The target is a DUF484 domain-containing protein from Oceanospirillales. Its site is mostly helical, with hydrophobic side chains bordered by charged and polar ones.

Target sequence: MENARRNDQLFGKSRRLVLALVGARNWLDAQAALDDSLRSDFGVDAWAMLHFTERQLEHPLIAIRNTDKQRSVHRLFKGHRAICGQLPEADIAHLLGQEATECRSVAAAQIRGKDNLGVLTVASEDPGYYRSSMDTLFLDYISDVLALRLPQIPVS

The starting design is an 85-residue minibinder: MSDRDKQKIKELLKQAFRRVVIKLLKIAQDSDPEDVEELMEAVFEDFKKEINEIGEDPDLKEEVEELEEEVELFMEFLLEVGKSR

The predicted pose of the binder on its target:
């Protein structure tokens, strides 16, 4: 019952984010859309997107991080597309960086286009907040949208 | 029907919605602009048939109608964005 109500709310909020991502014209717009939606609508305590590339963005973004450490991140998923729950501090740091020091539960999804393009992670200070596969359904959806949009957004 | 059964059907409806959104995005990004509207309309008609089959129970009528409206609005948004690109 509680999961059904929460899942309905997550579904509705993801629709608004998808519209903003479709309208994003550059990486700064994409970060602003994600930040506004995830913090304002979803109420996450922290979020990050890892982008698997050796290129650096012209203007560093707080929450979107380039990385070439794909193997170490990939092993966190153990063959699954998405994960959620309480993770070891080191795993949280791989996904979210230092700004997530207070976070106790996460939900993360791989962004899979032709290749694995990255990982989108959300986190909460509440250890029980992200605890079920329903929490990853909205991230899977957003990650599918990102897999289509990221290649279309100019890097430079 | 039971709450468990209803929840399972709602998940199927959400999965169909997710699939149609991805199909519409692929059309908007990959197809020739002159073909986009026709292709999207075909995908939308297939989506409507699918969700009416999945959610045929009268208890789910409002959810099916809401999903149809949401996909129609999203399709209109994609067509508008495509005009400025």
């Amino acid at each position: 019952m509680e999961n059904a109500r929460r899942n309905d709310q997550l579904f509705g909020k993801s629709r608004r984010l998808v519209l903003a991502l479709v309208g994003a014209r550059n990486w700064l717009d994409a970060q602003a859309a994600l930040d506004d939606s995830l913090r304002s609508d979803f109420g996450v305590d922290a979020w990050a997107m890892l982008h698997f590339t050796e290129r650096q963005l012209e203007h560093p973004l707080i929450a979107i991080r380039n990385t070439d450490k794909q193997r170490s991140v990939h092993r966190l998923f153990k063959g699954h597309r998405a994960i959620c729950g309480q993770l070891p501090e080191a795993d949280i740091a791989h996904l979210l960086g230092q700004e997530a020091t207070e976070c106790r539960s996460v939900a993360a999804a791989q962004i899979r286009g032709k290749d694995n393009l990255g990982v989108l992670t959300v986190a909460s200070e509440d250890p029980g907040y992200y605890r079920s596969s329903m929490d990853t359904l909205f991230l899977d959806y957003i990650s599918d949208v990102l897999a289509l949009r990221l290649p279309q957004i100019p890097v430079s | 029907m039971s709450d468990r059964d209803k929840q399972k059907i709602k998940e199927l409806l959400k999965q169909a919605f997710r699939r149609v959104v991805i199909k519409l995005l692929k059309i908007a990004q990959d197809s020739d602009p002159e073909d986009v509207e026709e292709l999207m309309e075909a995908v939308f008609e297939d989506f409507k048939k699918e969700i009416n089959e999945i959610g045929e129970d009268p208890d789910l009528k409002e959810e099916v109608e809401e999903l149809e409206e949401e996909v129609e609005l999203f399709m209109e948004f994609l067509l508008e964005v495509g005009k400025s690109r």

Binder helices 1 and 3 cover target Phe11, Leu19, Val22, Tyr141 and Leu148, with salt bridges to target Asp8 and Arg15. All structures and outcomes here are model predictions, so experiments might show something different. Each mutant makes substitutions in the incumbent, the best binder so far.

## Mutant 1: F77I

Binder Phe77, on helix 3, rests against target Leu19 and Val22. True or false: F77I strengthens predicted binding?

Result: True, greatly, and this mutant becomes the incumbent. Ile77 keeps both partners, so a smaller aliphatic side chain may fit them better. Binder Arg85 also no longer sits near the like charge of target Arg149.

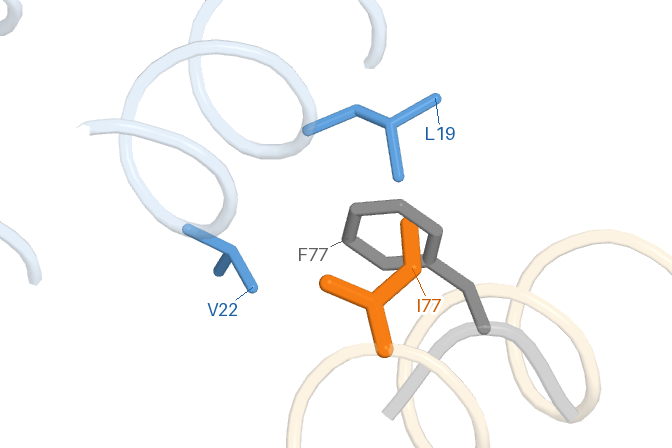
F77I, with the old side chain gray, the new one orange, and target Leu19 and Val22 blue. Only one of the repeated predictions is pictured each time, with dashes for its possible hydrogen bonds; a bond that most other predictions lack is treated as absent in the text.

## Mutant 2: K14Q, F17W, E63F, E70D

Binder Lys14 and Glu70 form salt bridges with target Asp8 and Arg15, respectively. Binder Phe17 touches target Phe11 and Arg15, while binder Glu63 has no steady partner. Do these substitutions weaken or strengthen the modelled grip?

Result: They strengthen it, and all four carry forward. Gln14 hydrogen-bonds to target Asn7 and Asp8, Trp17 adds target Val18, Phe63 meets target Phe11, and Asp70 keeps the bridge. Binder Lys10 now pairs with target Asp8. Greater hydrophobic burial plausibly helps, though no substitution is isolated.

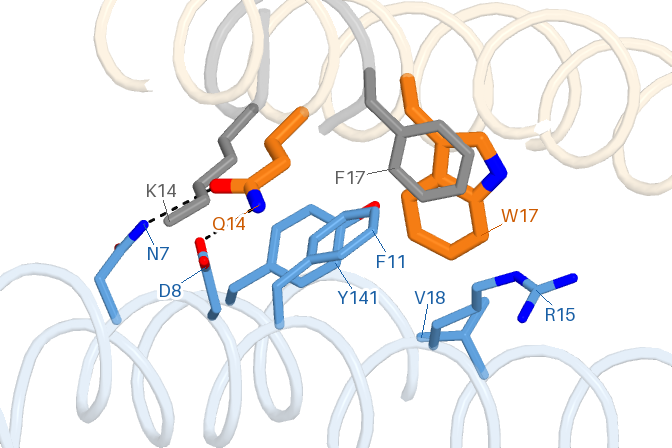
F17W and K14Q beside target Asn7, Asp8, Phe11, Arg15 and Val18.

## Mutant 3: E11R, L25Y, I77W

Binder Glu11 grazes target Ala4 and Asn7, Leu25 meets target Val145 and Leu148, and Ile77 meets target Val22 and Gly23. Should we expect these substitutions to improve or spoil binding?

Result: They spoil predicted binding badly. No reliable pose emerges, so crowding by the larger rings is only a guess.

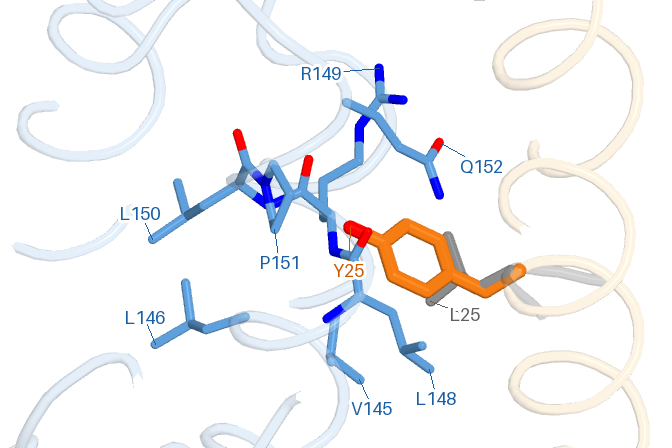
L25Y laid onto the earlier pose, near target Val145 and Leu148.

## Mutant 4: K10R, I22Y, F63Y

Binder Lys10 pairs with target Asp8, Ile22 lies against target Tyr141, Asp144 and Leu148, and Phe63 touches target Phe11. Is predicted binding better after these substitutions, or not?

Result: No, it is worse. Arg10 keeps the salt bridge, but Tyr22 loses target Tyr141 and Tyr63 only brushes target Phe11. Poorer packing is the likely cost.

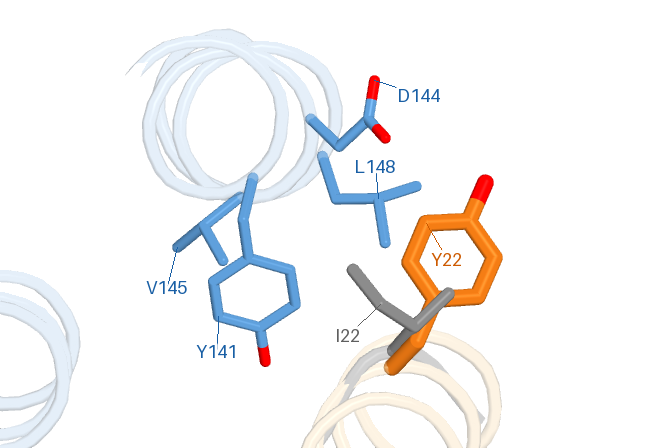
I22Y beside target Tyr141, Asp144 and Leu148.

## Mutant 5: K10D, Q14M, K26S

Binder Lys10 and Gln14 both engage target Asp8, and Lys26 leans on target Leu148. True or false: this trio strengthens computed binding?

Result: False; it gets much weaker. The pose shifts, with Asp10 pairing with target Arg6, Met14 lacking glutamine's hydrogen bonds, and Ser26 scarcely reaching target Leu148. Leaving target Asp8 without its polar partners probably contributes.

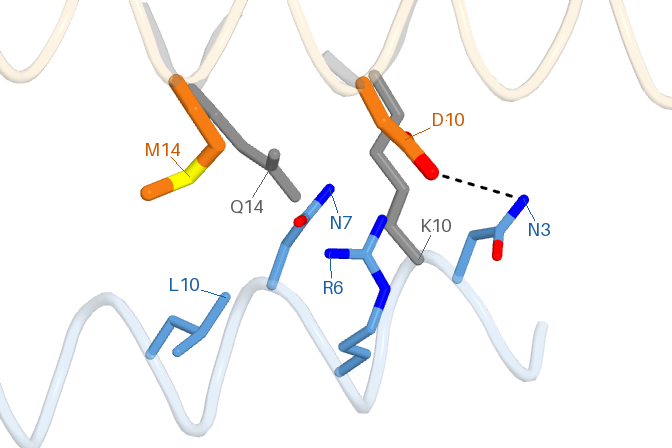
Q14M and K10D near target Arg6 and Asn7, with the old binder laid onto the new pose.

## Mutant 6: I22L

Binder Ile22 sits against target Tyr141, Asp144 and Leu148. Does its isomer leucine loosen or tighten the predicted grip?

Result: Neither, and the incumbent stays. Leu22 keeps those partners and adds target Val145, suggesting that either aliphatic shape suits this patch.

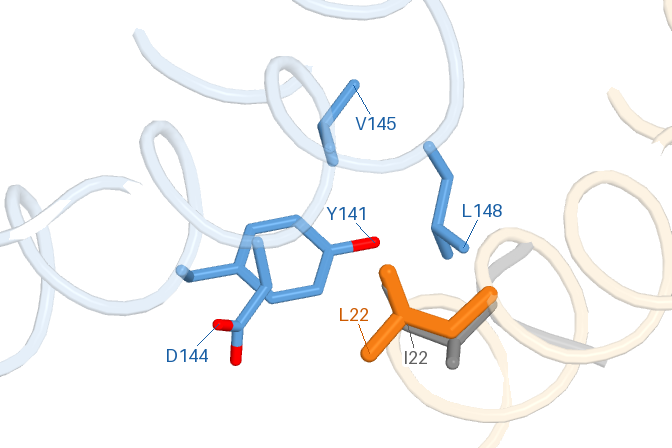
I22L beside target Tyr141, Asp144, Val145 and Leu148.

## Mutant 7: L78D

Binder Leu78, on helix 3, contacts target Val22. Does L78D tend to improve or spoil modelled binding?

Result: It spoils it severely. The binder adopts a different pose, with Asp78 faintly touching target Asn3 and Asn7. Burying a carboxylate against valine is probably too costly.

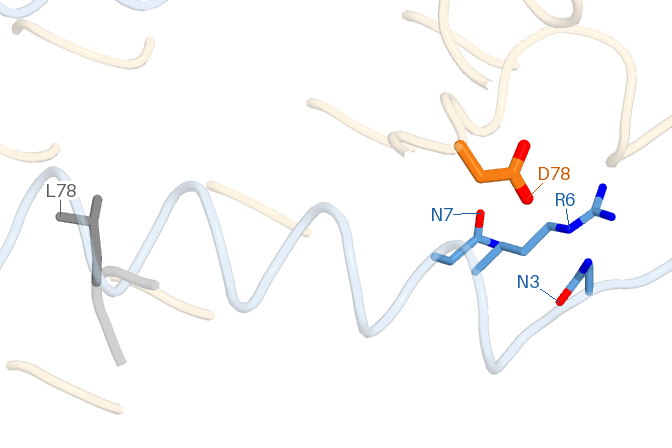
L78D near target Asn3, Arg6 and Asn7, with the old binder laid onto the new pose.

## Mutant 8: I22D, K26R, A28S

Binder Ile22 spans target Tyr141, Asp144 and Leu148, Lys26 shares that leucine, and Ala28 grazes target Gln152. Is computed binding better with these substitutions?

Result: No, far worse. Arg26 and Ser28 preserve the old contacts, but Asp22 retains only a glancing touch on target Leu148. A short acid near the target's Asp144 and hydrophobic side chains is the likeliest problem.

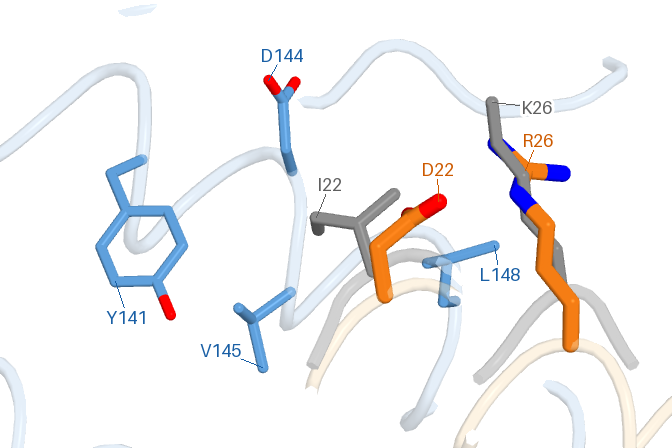
I22D and K26R beside target Tyr141, Asp144 and Leu148.

## Mutant 9: E11L, R18M, I22H, A28Q

Binder Arg18 and Ile22 both contact target Tyr141, while binder Glu11 and Ala28 skim the site's edges. Do these substitutions weaken or strengthen the predicted hold?

Result: They weaken it greatly. Met18 keeps target Tyr141, Leu11 stays marginal and Gln28 settles against target Gln152, but His22 retains only target Leu148. Its polar ring may fit poorly.

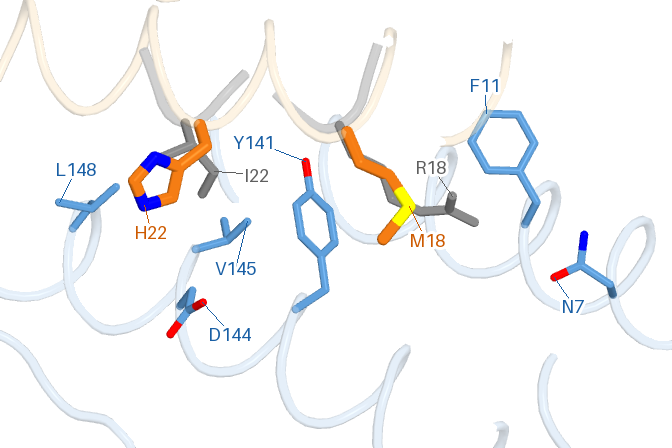
I22H and R18M near target Phe11, Tyr141 and Leu148.

## Mutant 10: R18E, E66L, D70W, L73N

Binder Arg18 lies on target Tyr141 and Asp70 bridges to target Arg15, while Glu66 and Leu73 brush target Arg15 and Leu19, respectively. Would this set improve or spoil predicted binding?

Result: It spoils it badly, leaving no dependable pose to inspect. Trp70 cannot form a salt bridge, which is one possible cause among several.

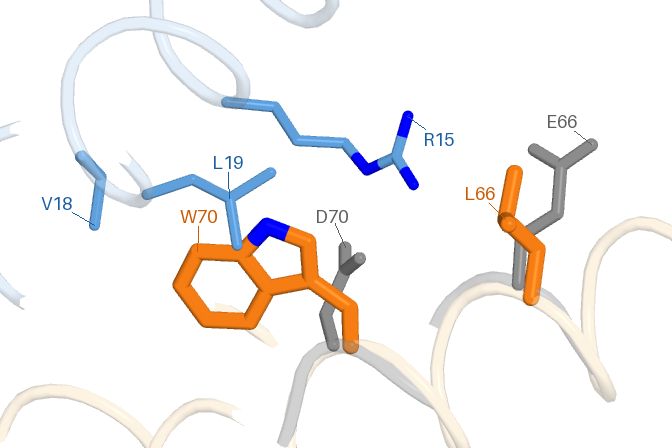
D70W and E66L laid onto the earlier pose, near target Arg15, Val18 and Leu19.

## Mutant 11: Q14Y

Binder Gln14 hydrogen-bonds to target Asn7 and Asp8 and touches target Phe11. True or false: Q14Y strengthens modelled binding?

Result: False; it becomes far weaker. Tyr14 still hydrogen-bonds to target Asp8 but no longer to Asn7, and binder Gln7 loses its own bond to that aspartate. The bulky ring seems to disrupt a compact polar network.

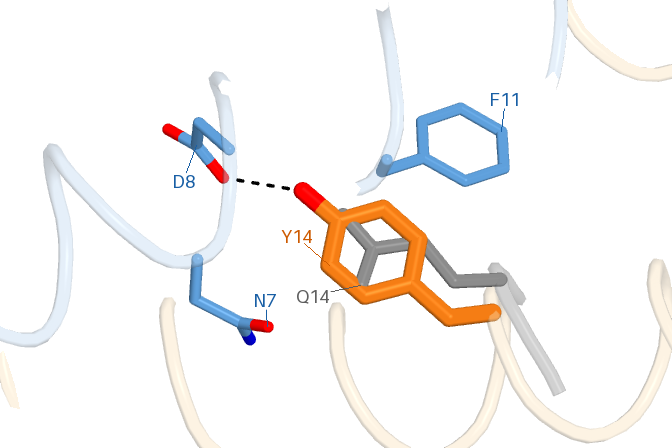
Q14Y beside target Asn7, Asp8 and Phe11.

## Mutant 12: D30S

Binder Asp30, at the end of helix 1, forms a salt bridge with target Lys114. Does D30S weaken or strengthen the computed grip?

Result: Neither appreciably, so Asp30 stays. Ser30 has no lasting target contact, suggesting that this peripheral bridge contributes little.

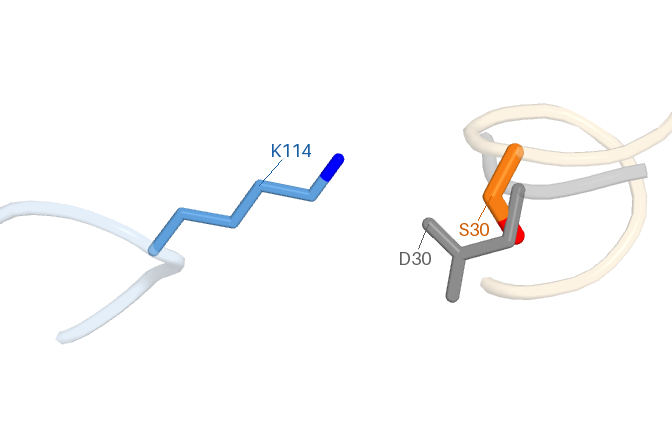
D30S beside target Lys114.

## Mutant 13: E11Q

Binder Glu11 only skims target Ala4 and Asn7. Does removing its charge improve or spoil predicted binding?

Result: It seems to do neither, and the incumbent stands. Gln11 just grazes target Asn7, probably too lightly to matter.

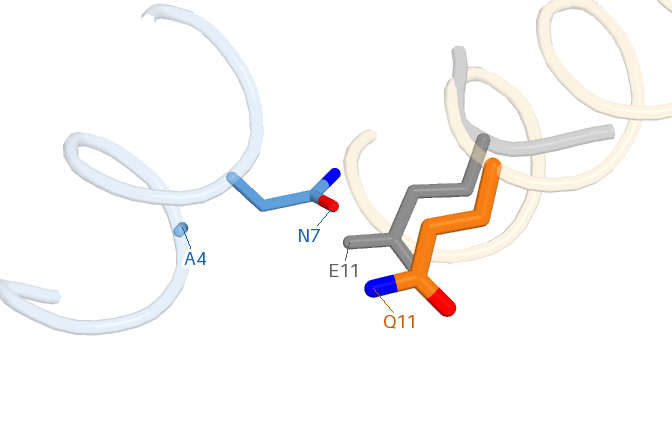
E11Q beside target Ala4 and Asn7.

## Mutant 14: E11K, Q14M, R18V, E66Y

Binder Gln14 hydrogen-bonds to target Asn7 and Asp8, and Arg18 contacts target Tyr141; binder Glu11 and Glu66 are marginal. Is modelled binding better after these four, or not?

Result: No, much worse, and the pose is uncertain. Losing glutamine's hydrogen bonds may matter, but no contacts are available to confirm it.

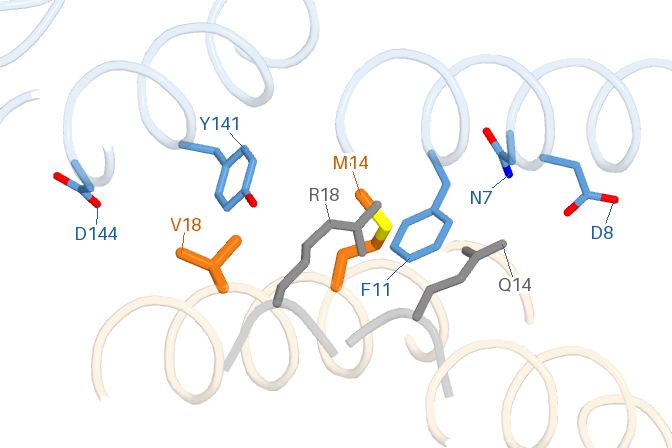
R18V and Q14M with target Asn7, Asp8, Phe11 and Tyr141.

## Mutant 15: K10R, R18L, F74I

Binder Lys10 pairs with target Asp8, Arg18 rests on target Tyr141, and Phe74 covers target Val18, Leu19 and Val22. True or false: these substitutions strengthen predicted binding?

Result: True, and this mutant becomes the incumbent. Arg10 keeps the bridge. Leu18 retains the packing and backbone hydrogen bond with target Tyr141 and adds target Phe11. Ile74 gives up target Val18, which binder Val21 picks up. A leucine touching both aromatic rings may explain the gain, though the substitutions are not separated.

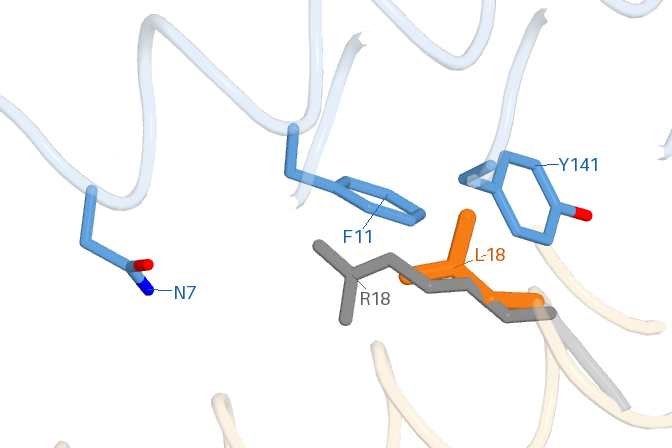
R18L beside target Asn7, Phe11 and Tyr141.

## Mutant 16: W17Q

Binder Trp17 lies across target Phe11, Arg15 and Val18. Does W17Q loosen or tighten the modelled grip?

Result: It loosens it sharply. Gln17 keeps only target Arg15, and binder Phe63 and Leu67 both lose target Phe11. New polar contacts to target Arg15 apparently cannot replace the hydrophobic cluster around the indole ring.

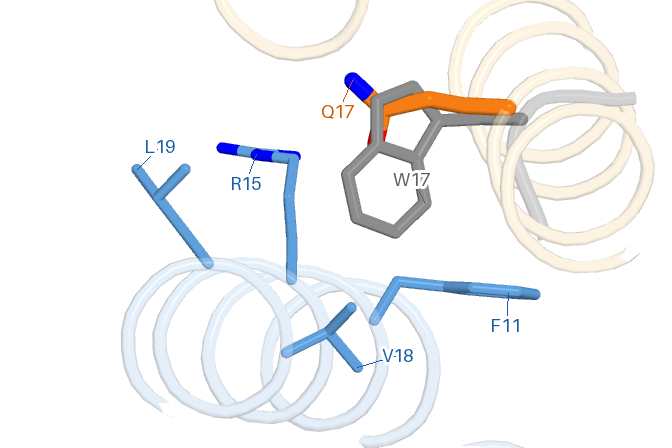
W17Q beside target Phe11, Arg15, Val18 and Leu19.

## What the target wants

The best design is mutant 15, carrying K10R, K14Q, F17W, R18L, E63F, E70D, F74I and F77I. It is predicted to bind far better than the start, with a confidently modelled interface.

Final sequence: MSDRDKQKIRELLQQAWLRVVIKLLKIAQDSDPEDVEELMEAVFEDFKKEINEIGEDPDLKEFVEELEEDVELIMEILLEVGKSR

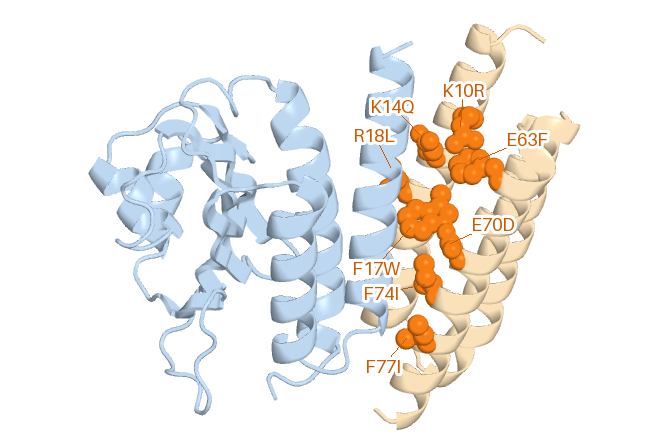
The final complex, with the target pale blue, the binder pale orange, and side chains that differ from the start as orange spheres.

The predictions favor a hydrophobic core, with binder Trp17, Leu18, Phe63 and Leu67 surrounding target Phe11. Beside it they favor medium aliphatic side chains: isoleucine or leucine at binder position 22 against target Tyr141 and Leu148, and binder Ile74, Ile77 and Leu78 around target Val22. At the polar rim, the favored designs offer Gln14 and a positive residue at position 10 to target Asp8, and an acid at position 70 to target Arg15. Single substitutions give the clearest support for binder Gln14, Trp17, Ile77 and Leu78, while positions 11 and 30 tolerate mild changes.

The predictions argue against aspartate at binder position 78, glutamine at 17 and tyrosine at 14. Less certainly, because the substitutions come in groups, they also disfavor polar or charged residues at 22, methionine at 14, and large rings at 25, 70 and 77.